User: The target is a DUF4411 family protein from Pseudomonadota.

Target sequence: MKYLLDANTYIEAKNRYYGMDFCPAYWDWLDAEFETGNIASIDAVRLELEKGNKEDELRIWCKSHRAHFIANNDAATQTILADIVNYLMTHEYNVGNRDGFIQGADPWLIAKAKASGATVVSHEAQRVPQTKKVKVPNICAEFGVPCITTFELLRILNARFVSA

Starting binder sequence: SKTIGVFVFRNYKKELMLLIIISEEDSNKVFLFKIYKPEEFEKEFRKHVKKLLDEGKITKEDYDVLLEILKPFLGGNIVGKKVIVKVN

Predicted structure:
């Protein structure tokens, strides 16, 4: 897969930009781009998204789209994950933020992207210099992983959503 | 089969730390993902793997292999190395 989406891109899409009630085309587009080998996410992201209420549309979508969330616990990914954890622990970060990041899906996503040569897609793709908070784009940059926004992804893949 | 990742490193205060990942590639399940201090490792790790056994997430064979593979690290004598082990 060329692009791997973080958990927040699904959450922001569902809650703000591409609600399933008014923009089902976005979610159909995700399926189409997965089938062509462009877009996926990882199982760790699925587990994070499925923590919501059983009536949550995103949780329901995740359960009906299991193939969209690829495996992420291969040996190469785990080795890079350990390197990310090592980096985070060897640098002075806010402890609560760092520990929360380590326990979430994001370090797995960055590690899988590095291992497979993929680009990370995150709504907050811009680096935040001189912060003691762990940020996805900053860690991506440290590990040589490209990081783009959902809006950049839509343009790169020539997404078109039209009125029926 | 289970995969055991054992990673030994030092944090920014130069304190020795141990990261343990117990996972299964076939099911894409992660059964344990924990960072331990050396002085807490034996007690906390034994408690965590016992819980996995009691919950049926690992077999008795898995449990015995885990304790044997990690035996050099139990008792607080940890030296810096990385190990990835596949368990059938």
């Amino acid at each position: 897969m060329k692009y791997l989406l973080d958990a927040n891109t699904y959450i922001e899409a569902k809650n703000r930009y591409y609600g399933m009630d008014f923009c089902p085309a976005y979610w159909d587009w995700l399926d189409a781009e997965f089938e062509t080998g462009n877009i996926a996410s990882i199982d760790a992201v699925r587990l994070e998204l499925e923590k919501g209420n059983k009536e949550d549309e995103l949780r329901i979508w995740c359960k009906s789209h299991r193939a969209h969330f690829i495996a992420n616990n291969d040996a190469a990914t785990q080795t890079i994950l350990a390197d990310i954890v090592n980096y985070l622990m060897t640098h002075e970060y806010n402890v609560g933020n760092r520990d929360g990041f380590i326990q979430g899906a994001d370090p797995w996503l960055i590690a899988k992207a590095k291992a497979s040569g993929a680009t990370v897609v995150s709504h907050e793709a811009q680096r935040v210099p001189q912060t003691k908070k762990v940020k996805v784009p900053n860690i991506c940059a440290e590990f040589g992983v490209p990081c783009i926004t959902t809006f950049e992804l839509l343009r790169i893949l020539n997404a078109r959503f039209v009125s029926a | 089969s289970k995969t055991i990742g054992v990673f030994v490193f030092r944090n920014y205060k130069k304190e020795l730390m141990l990261l343990i990942i117990i996972s299964e590639e076939d099911s894409n399940k992660v059964f344990l993902f924990k960072i331990y201090k050396p002085e807490e490792f034996e007690k906390e790790f034994r408690k965590h793997v016992k819980k996995l056994l009691d919950e049926g997430k690992i077999t008795k064979e898995d449990y015995d292999v885990l304790l044997e593979i990690l035996k050099p690290f139990l008792g607080g004598n940890i030296v810096g190395k990385k190990v990835i082990v596949k368990v059938n």

Reply: All structures and outcomes here are computed, so any statement about binding reflects a predicted interface rather than a measurement.

User: Binder Tyr12 makes a backbone hydrogen bond with target Met89 and rests against Thr90, His91 and Glu92, while binder Ser23 hydrogen-bonds to target Gln78. What do p.Tyr12Lys and p.Ser23Leu do together?

Reply: The modelled interface deteriorates sharply, with no reliable pose. Leucine cannot make serine's side-chain hydrogen bond, but this variant cannot separate the two edits.

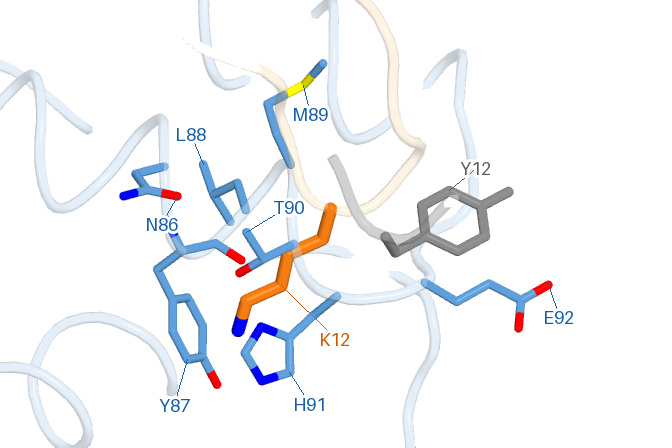
The p.Tyr12Lys site overlaid on the earlier pose near target Met89 to Glu92, with the old side chain gray, the new one orange and target residues blue. In every panel, a dashed line is a polar contact in that particular model; some don't hold up in repeat predictions, and the text doesn't count them.

User: Binder Glu25, in a loop, lies against target Asp74. What about p.Glu25Trp?

Reply: It underperforms in silico. Tryptophan only grazes target Asn73, and binder Ile35 loses target Ile102, although new contacts form elsewhere. The bulky ring may suit this polar patch poorly.

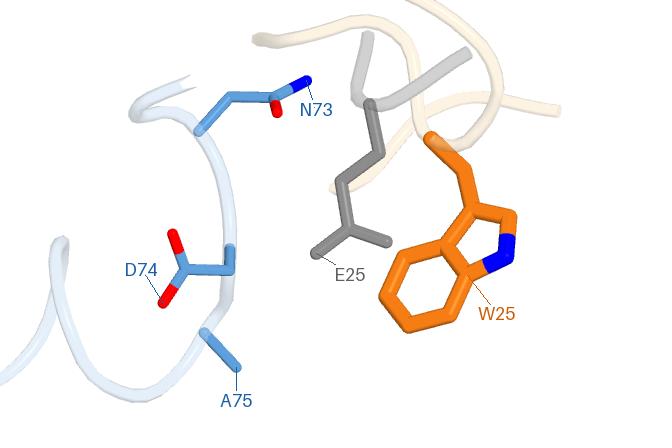
The p.Glu25Trp site beside target Asn73, Asp74 and Ala75.

User: And p.Glu25Asp, at that same contact with target Asp74?

Reply: This is computed to be strongly unfavorable, and the binder has no dependable placement. Aspartate keeps the charge, so glutamate's extra reach may matter.

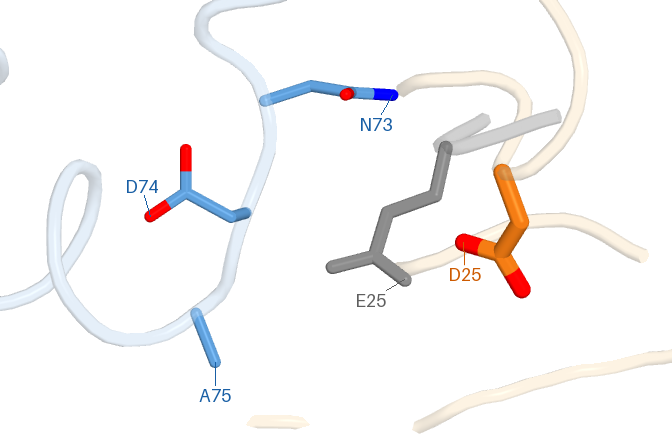
The p.Glu25Asp site with target Asn73, Asp74 and Ala75.

User: Ile21, on the binder's second strand, brushes target Gln78, Leu81 and Trp108. How does p.Ile21Phe fare?

Reply: It outperforms the start in silico and becomes the best design so far. The ring packs against target Gln78 and Ala82, and the pose shifts. Binder Ser1 and Thr3 gain hydrogen bonds to target Asn73, while binder Ser23 and Glu24 lose theirs to the target. The benefit may come from this reseating as much as from the ring.

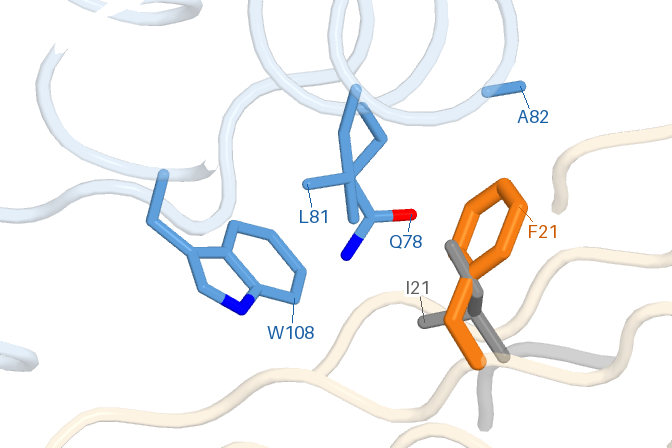
The p.Ile21Phe site among target Gln78, Leu81, Ala82 and Trp108.

User: Binder Phe21 sits on target Gln78 and Ala82, and binder Glu25 now has a backbone hydrogen bond to target Arg46 and a salt bridge to Arg66. What about p.Phe21Tyr with p.Glu25Arg?

Reply: The variant underperforms badly in silico, yielding no trustworthy pose. Arginine could repel the target's arginines, and tyrosine could bury a hydroxyl. Either edit might be responsible.

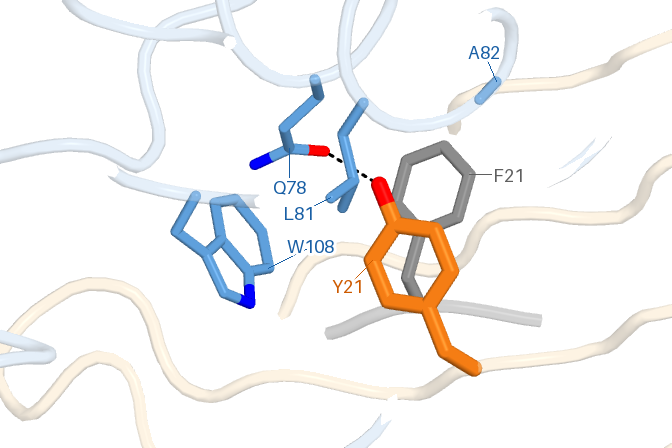
The p.Phe21Tyr site with target Gln78, Leu81, Ala82 and Trp108.

User: Gly5, on the binder's first strand, makes faint contact with target Gln78. What does p.Gly5Ala do?

Reply: The modelled interface deteriorates. Alanine adds no real contact, while binder Lys82 loses target Ala82 and binder Ile84 loses target Gln78 and Thr79. Even a methyl group may disturb how the sheet meets this helix.

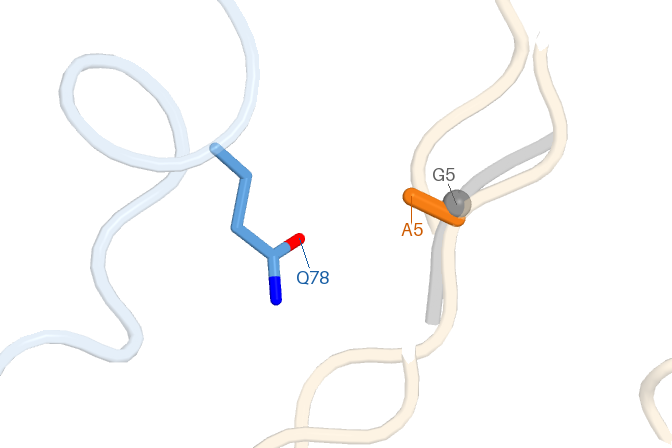
The p.Gly5Ala site next to target Gln78.

User: Binder Tyr12 keeps its backbone bond to target Met89 and touches Thr90 and Glu92. What about p.Tyr12Lys alone?

Reply: It is computed to be favorable and is carried forward. Lysine preserves the Met89 and Thr90 contacts and adds a salt bridge to target Glu92, which probably outweighs some packing lost elsewhere. This points to p.Ser23Leu as the problem in the first variant, though the background differs.

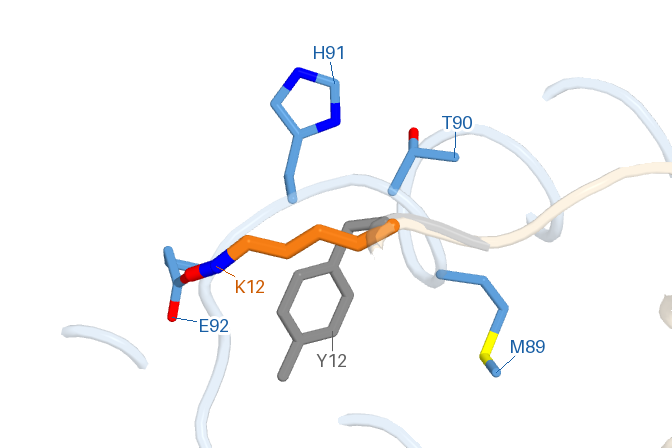
The p.Tyr12Lys site facing target Met89, Thr90, His91 and Glu92.

User: Binder Glu24 only skims target Asn73. How about p.Glu24Ser?

Reply: This underperforms the best design so far in silico. Serine skims the same residue, so the contacts do not explain the decline.

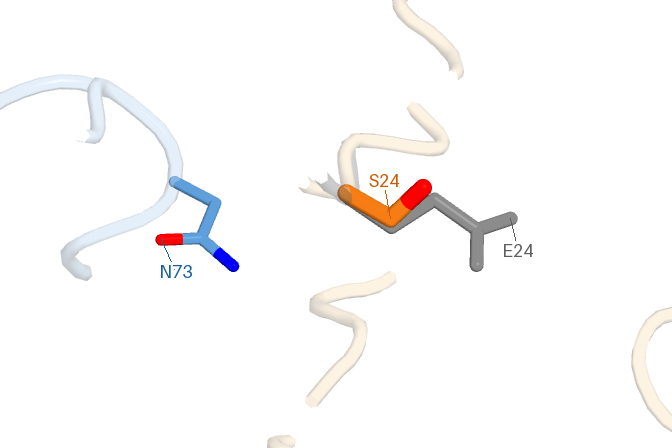
The p.Glu24Ser site near target Asn73.

User: Binder Phe21 contacts target Gln78, Leu81 and Ala82, while binder Tyr36, in a loop, has no lasting target contact. What do p.Phe21Ile and p.Tyr36Lys give?

Reply: The modelled interface improves, and both edits are kept. Isoleucine retains those contacts and also reaches target Trp108. Binder Ser23 regains its hydrogen bond to target Gln78, although salt bridges to target Arg66 and Asp83 disappear. Binder Lys36 stays off the target. Isoleucine may fit better in this pose than at the start, but neither edit can be credited alone.

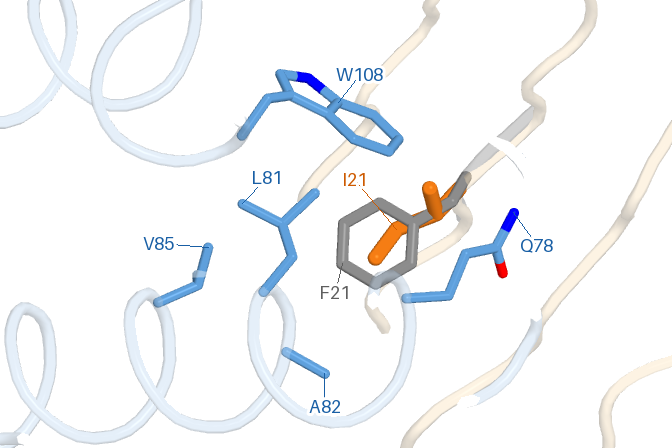
The p.Phe21Ile site among target Gln78, Leu81, Ala82, Val85 and Trp108.

User: Binder Phe7 lies on target Gln78 and Ala82, and binder Lys12 pairs with target Glu92. What about p.Phe7Lys with p.Lys12Tyr?

Reply: The variant performs comparably in silico and is not kept. Binder Lys7 forms a salt bridge to target Asp83 and a hydrogen bond to Asn86, while binder Tyr12 packs against target Glu92 without the charge pairing. A gain and a loss may cancel.

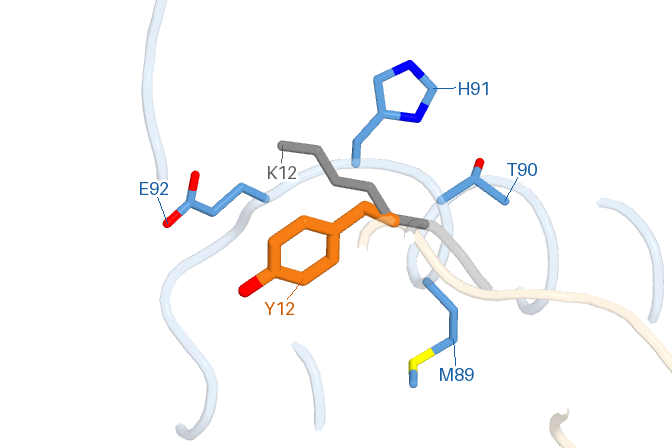
The p.Lys12Tyr site with target Met89, Thr90, His91 and Glu92.

User: Asn28, on the binder's third strand, hydrogen-bonds to target Asn72 and touches Trp108. What happens with p.Asn28Met?

Reply: It is computed to be neutral and is set aside. Methionine lies against target Asp43, Ala44, Leu47, Asn72 and Trp108, so broader packing seems only to replace the lost hydrogen bond.

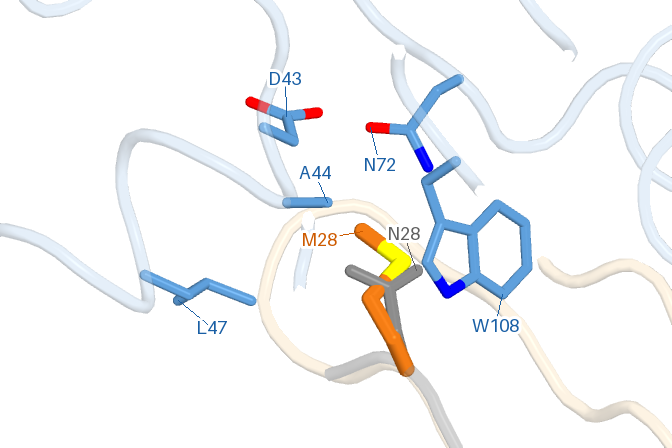
The p.Asn28Met site among target Asp43, Ala44, Leu47, Asn72 and Trp108.

User: Binder Asn11 rests on target Met89. And p.Asn11Gln?

Reply: The modelled interface holds level, so asparagine stays. Glutamine only brushes target Asn86, Met89 and Thr90, and binder Lys12 loses its backbone bond to Met89. Binder Met17 settles against target Asn86 and Met89, perhaps compensating.

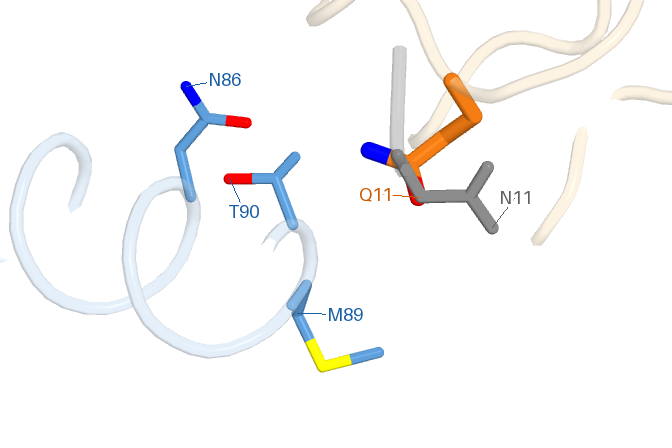
The p.Asn11Gln site near target Asn86, Met89 and Thr90.

User: Binder Asp26, in a loop, forms a salt bridge with target Arg46. What does p.Asp26Met do?

Reply: In silico it makes little difference, and aspartate remains. Methionine merely grazes target Arg46 and Leu47, suggesting that the salt bridge contributes little.

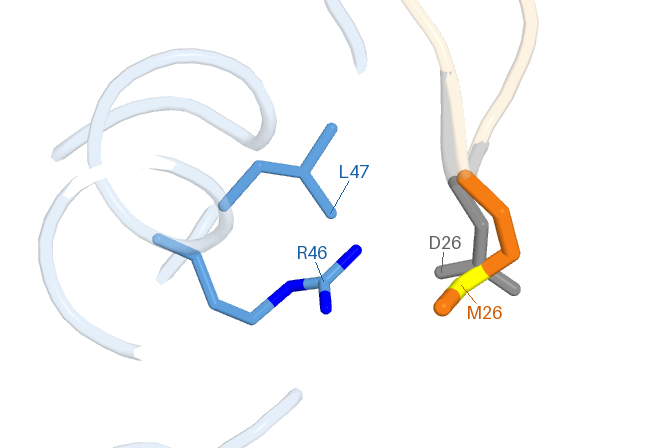
The p.Asp26Met site beside target Arg46 and Leu47.

User: Binder Val30 touches target Trp108 and makes a backbone hydrogen bond to Gln103. How about p.Val30Ile?

Reply: The variant matches the best design so far in silico without replacing it. Isoleucine keeps both contacts and adds target Leu81 and Ile102. Valine apparently covers this hydrophobic patch well enough.

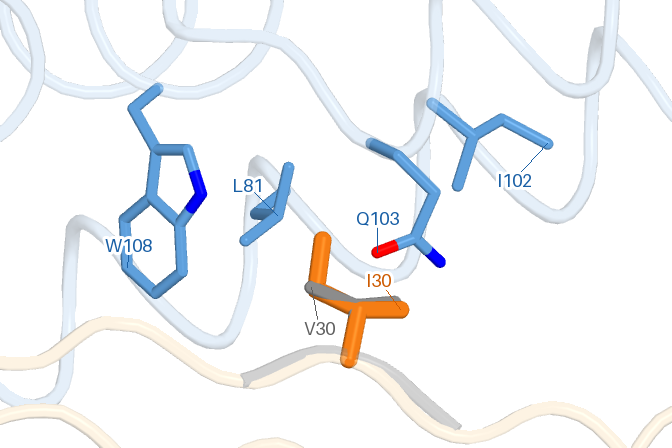
The p.Val30Ile site with target Leu81, Ile102, Gln103 and Trp108.

User: Binder Leu19 sits against target Ala82 and Val85. What about p.Leu19Phe?

Reply: The modelled interface is essentially unchanged in quality, and leucine stays. The ring touches the same residues. A salt bridge to target Arg66 appears, but hydrogen bonds to target Gln78 and Gln103 vanish, so extra bulk seems just to redistribute contacts.

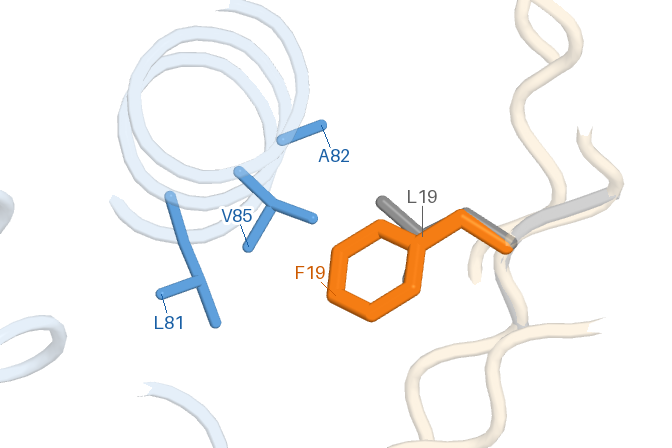
The p.Leu19Phe site against target Leu81, Ala82 and Val85.

User: Which design is best overall?

Reply: It carries p.Tyr12Lys and p.Tyr36Lys, with position 21 back to isoleucine. It greatly outperforms the start in silico, and its interface is predicted with confidence.

Final binder sequence: SKTIGVFVFRNKKKELMLLIIISEEDSNKVFLFKIKKPEEFEKEFRKHVKKLLDEGKITKEDYDVLLEILKPFLGGNIVGKKVIVKVN

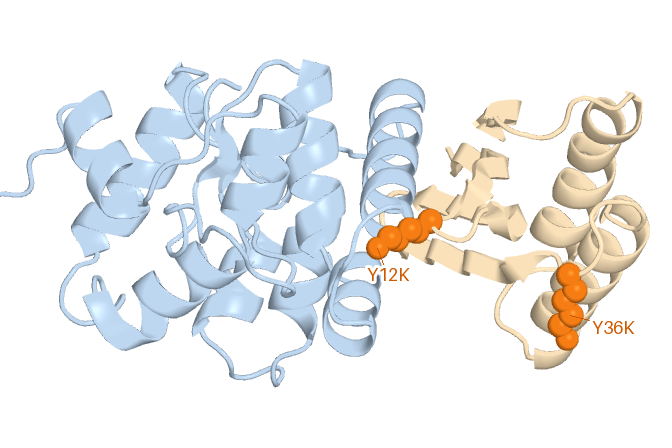
The final complex, with the target pale blue, the binder pale orange and side chains differing from the start as orange spheres.

User: What does this target want from a binder?

Reply: The predictions favor a sheet laid along the target helix bearing Gln78, Ala82, Val85 and Met89. Binder Phe7, Phe9, Leu19 and Ile21 supply hydrophobic packing there, while Ile21 and Val30 cover target Trp108. Enlarging binder residues 19 or 30 brings no computed gain.

Around this core, they favor lysine at binder position 12 facing target Glu92, and glutamate at 25 near target Arg46 and Arg66. Binder Ser1, Thr3 and Ser23 provide small hydrogen-bonding groups for target Asn73 and Gln78. Binder positions 11, 26 and 28 appear more tolerant, and Lys36's contribution remains unresolved.

The predictions argue against alanine at binder position 5, serine at 24, and tryptophan or aspartate at 25. Leucine at 23, tyrosine at 21 and arginine at 25 are also suspect, although each appears only alongside another edit.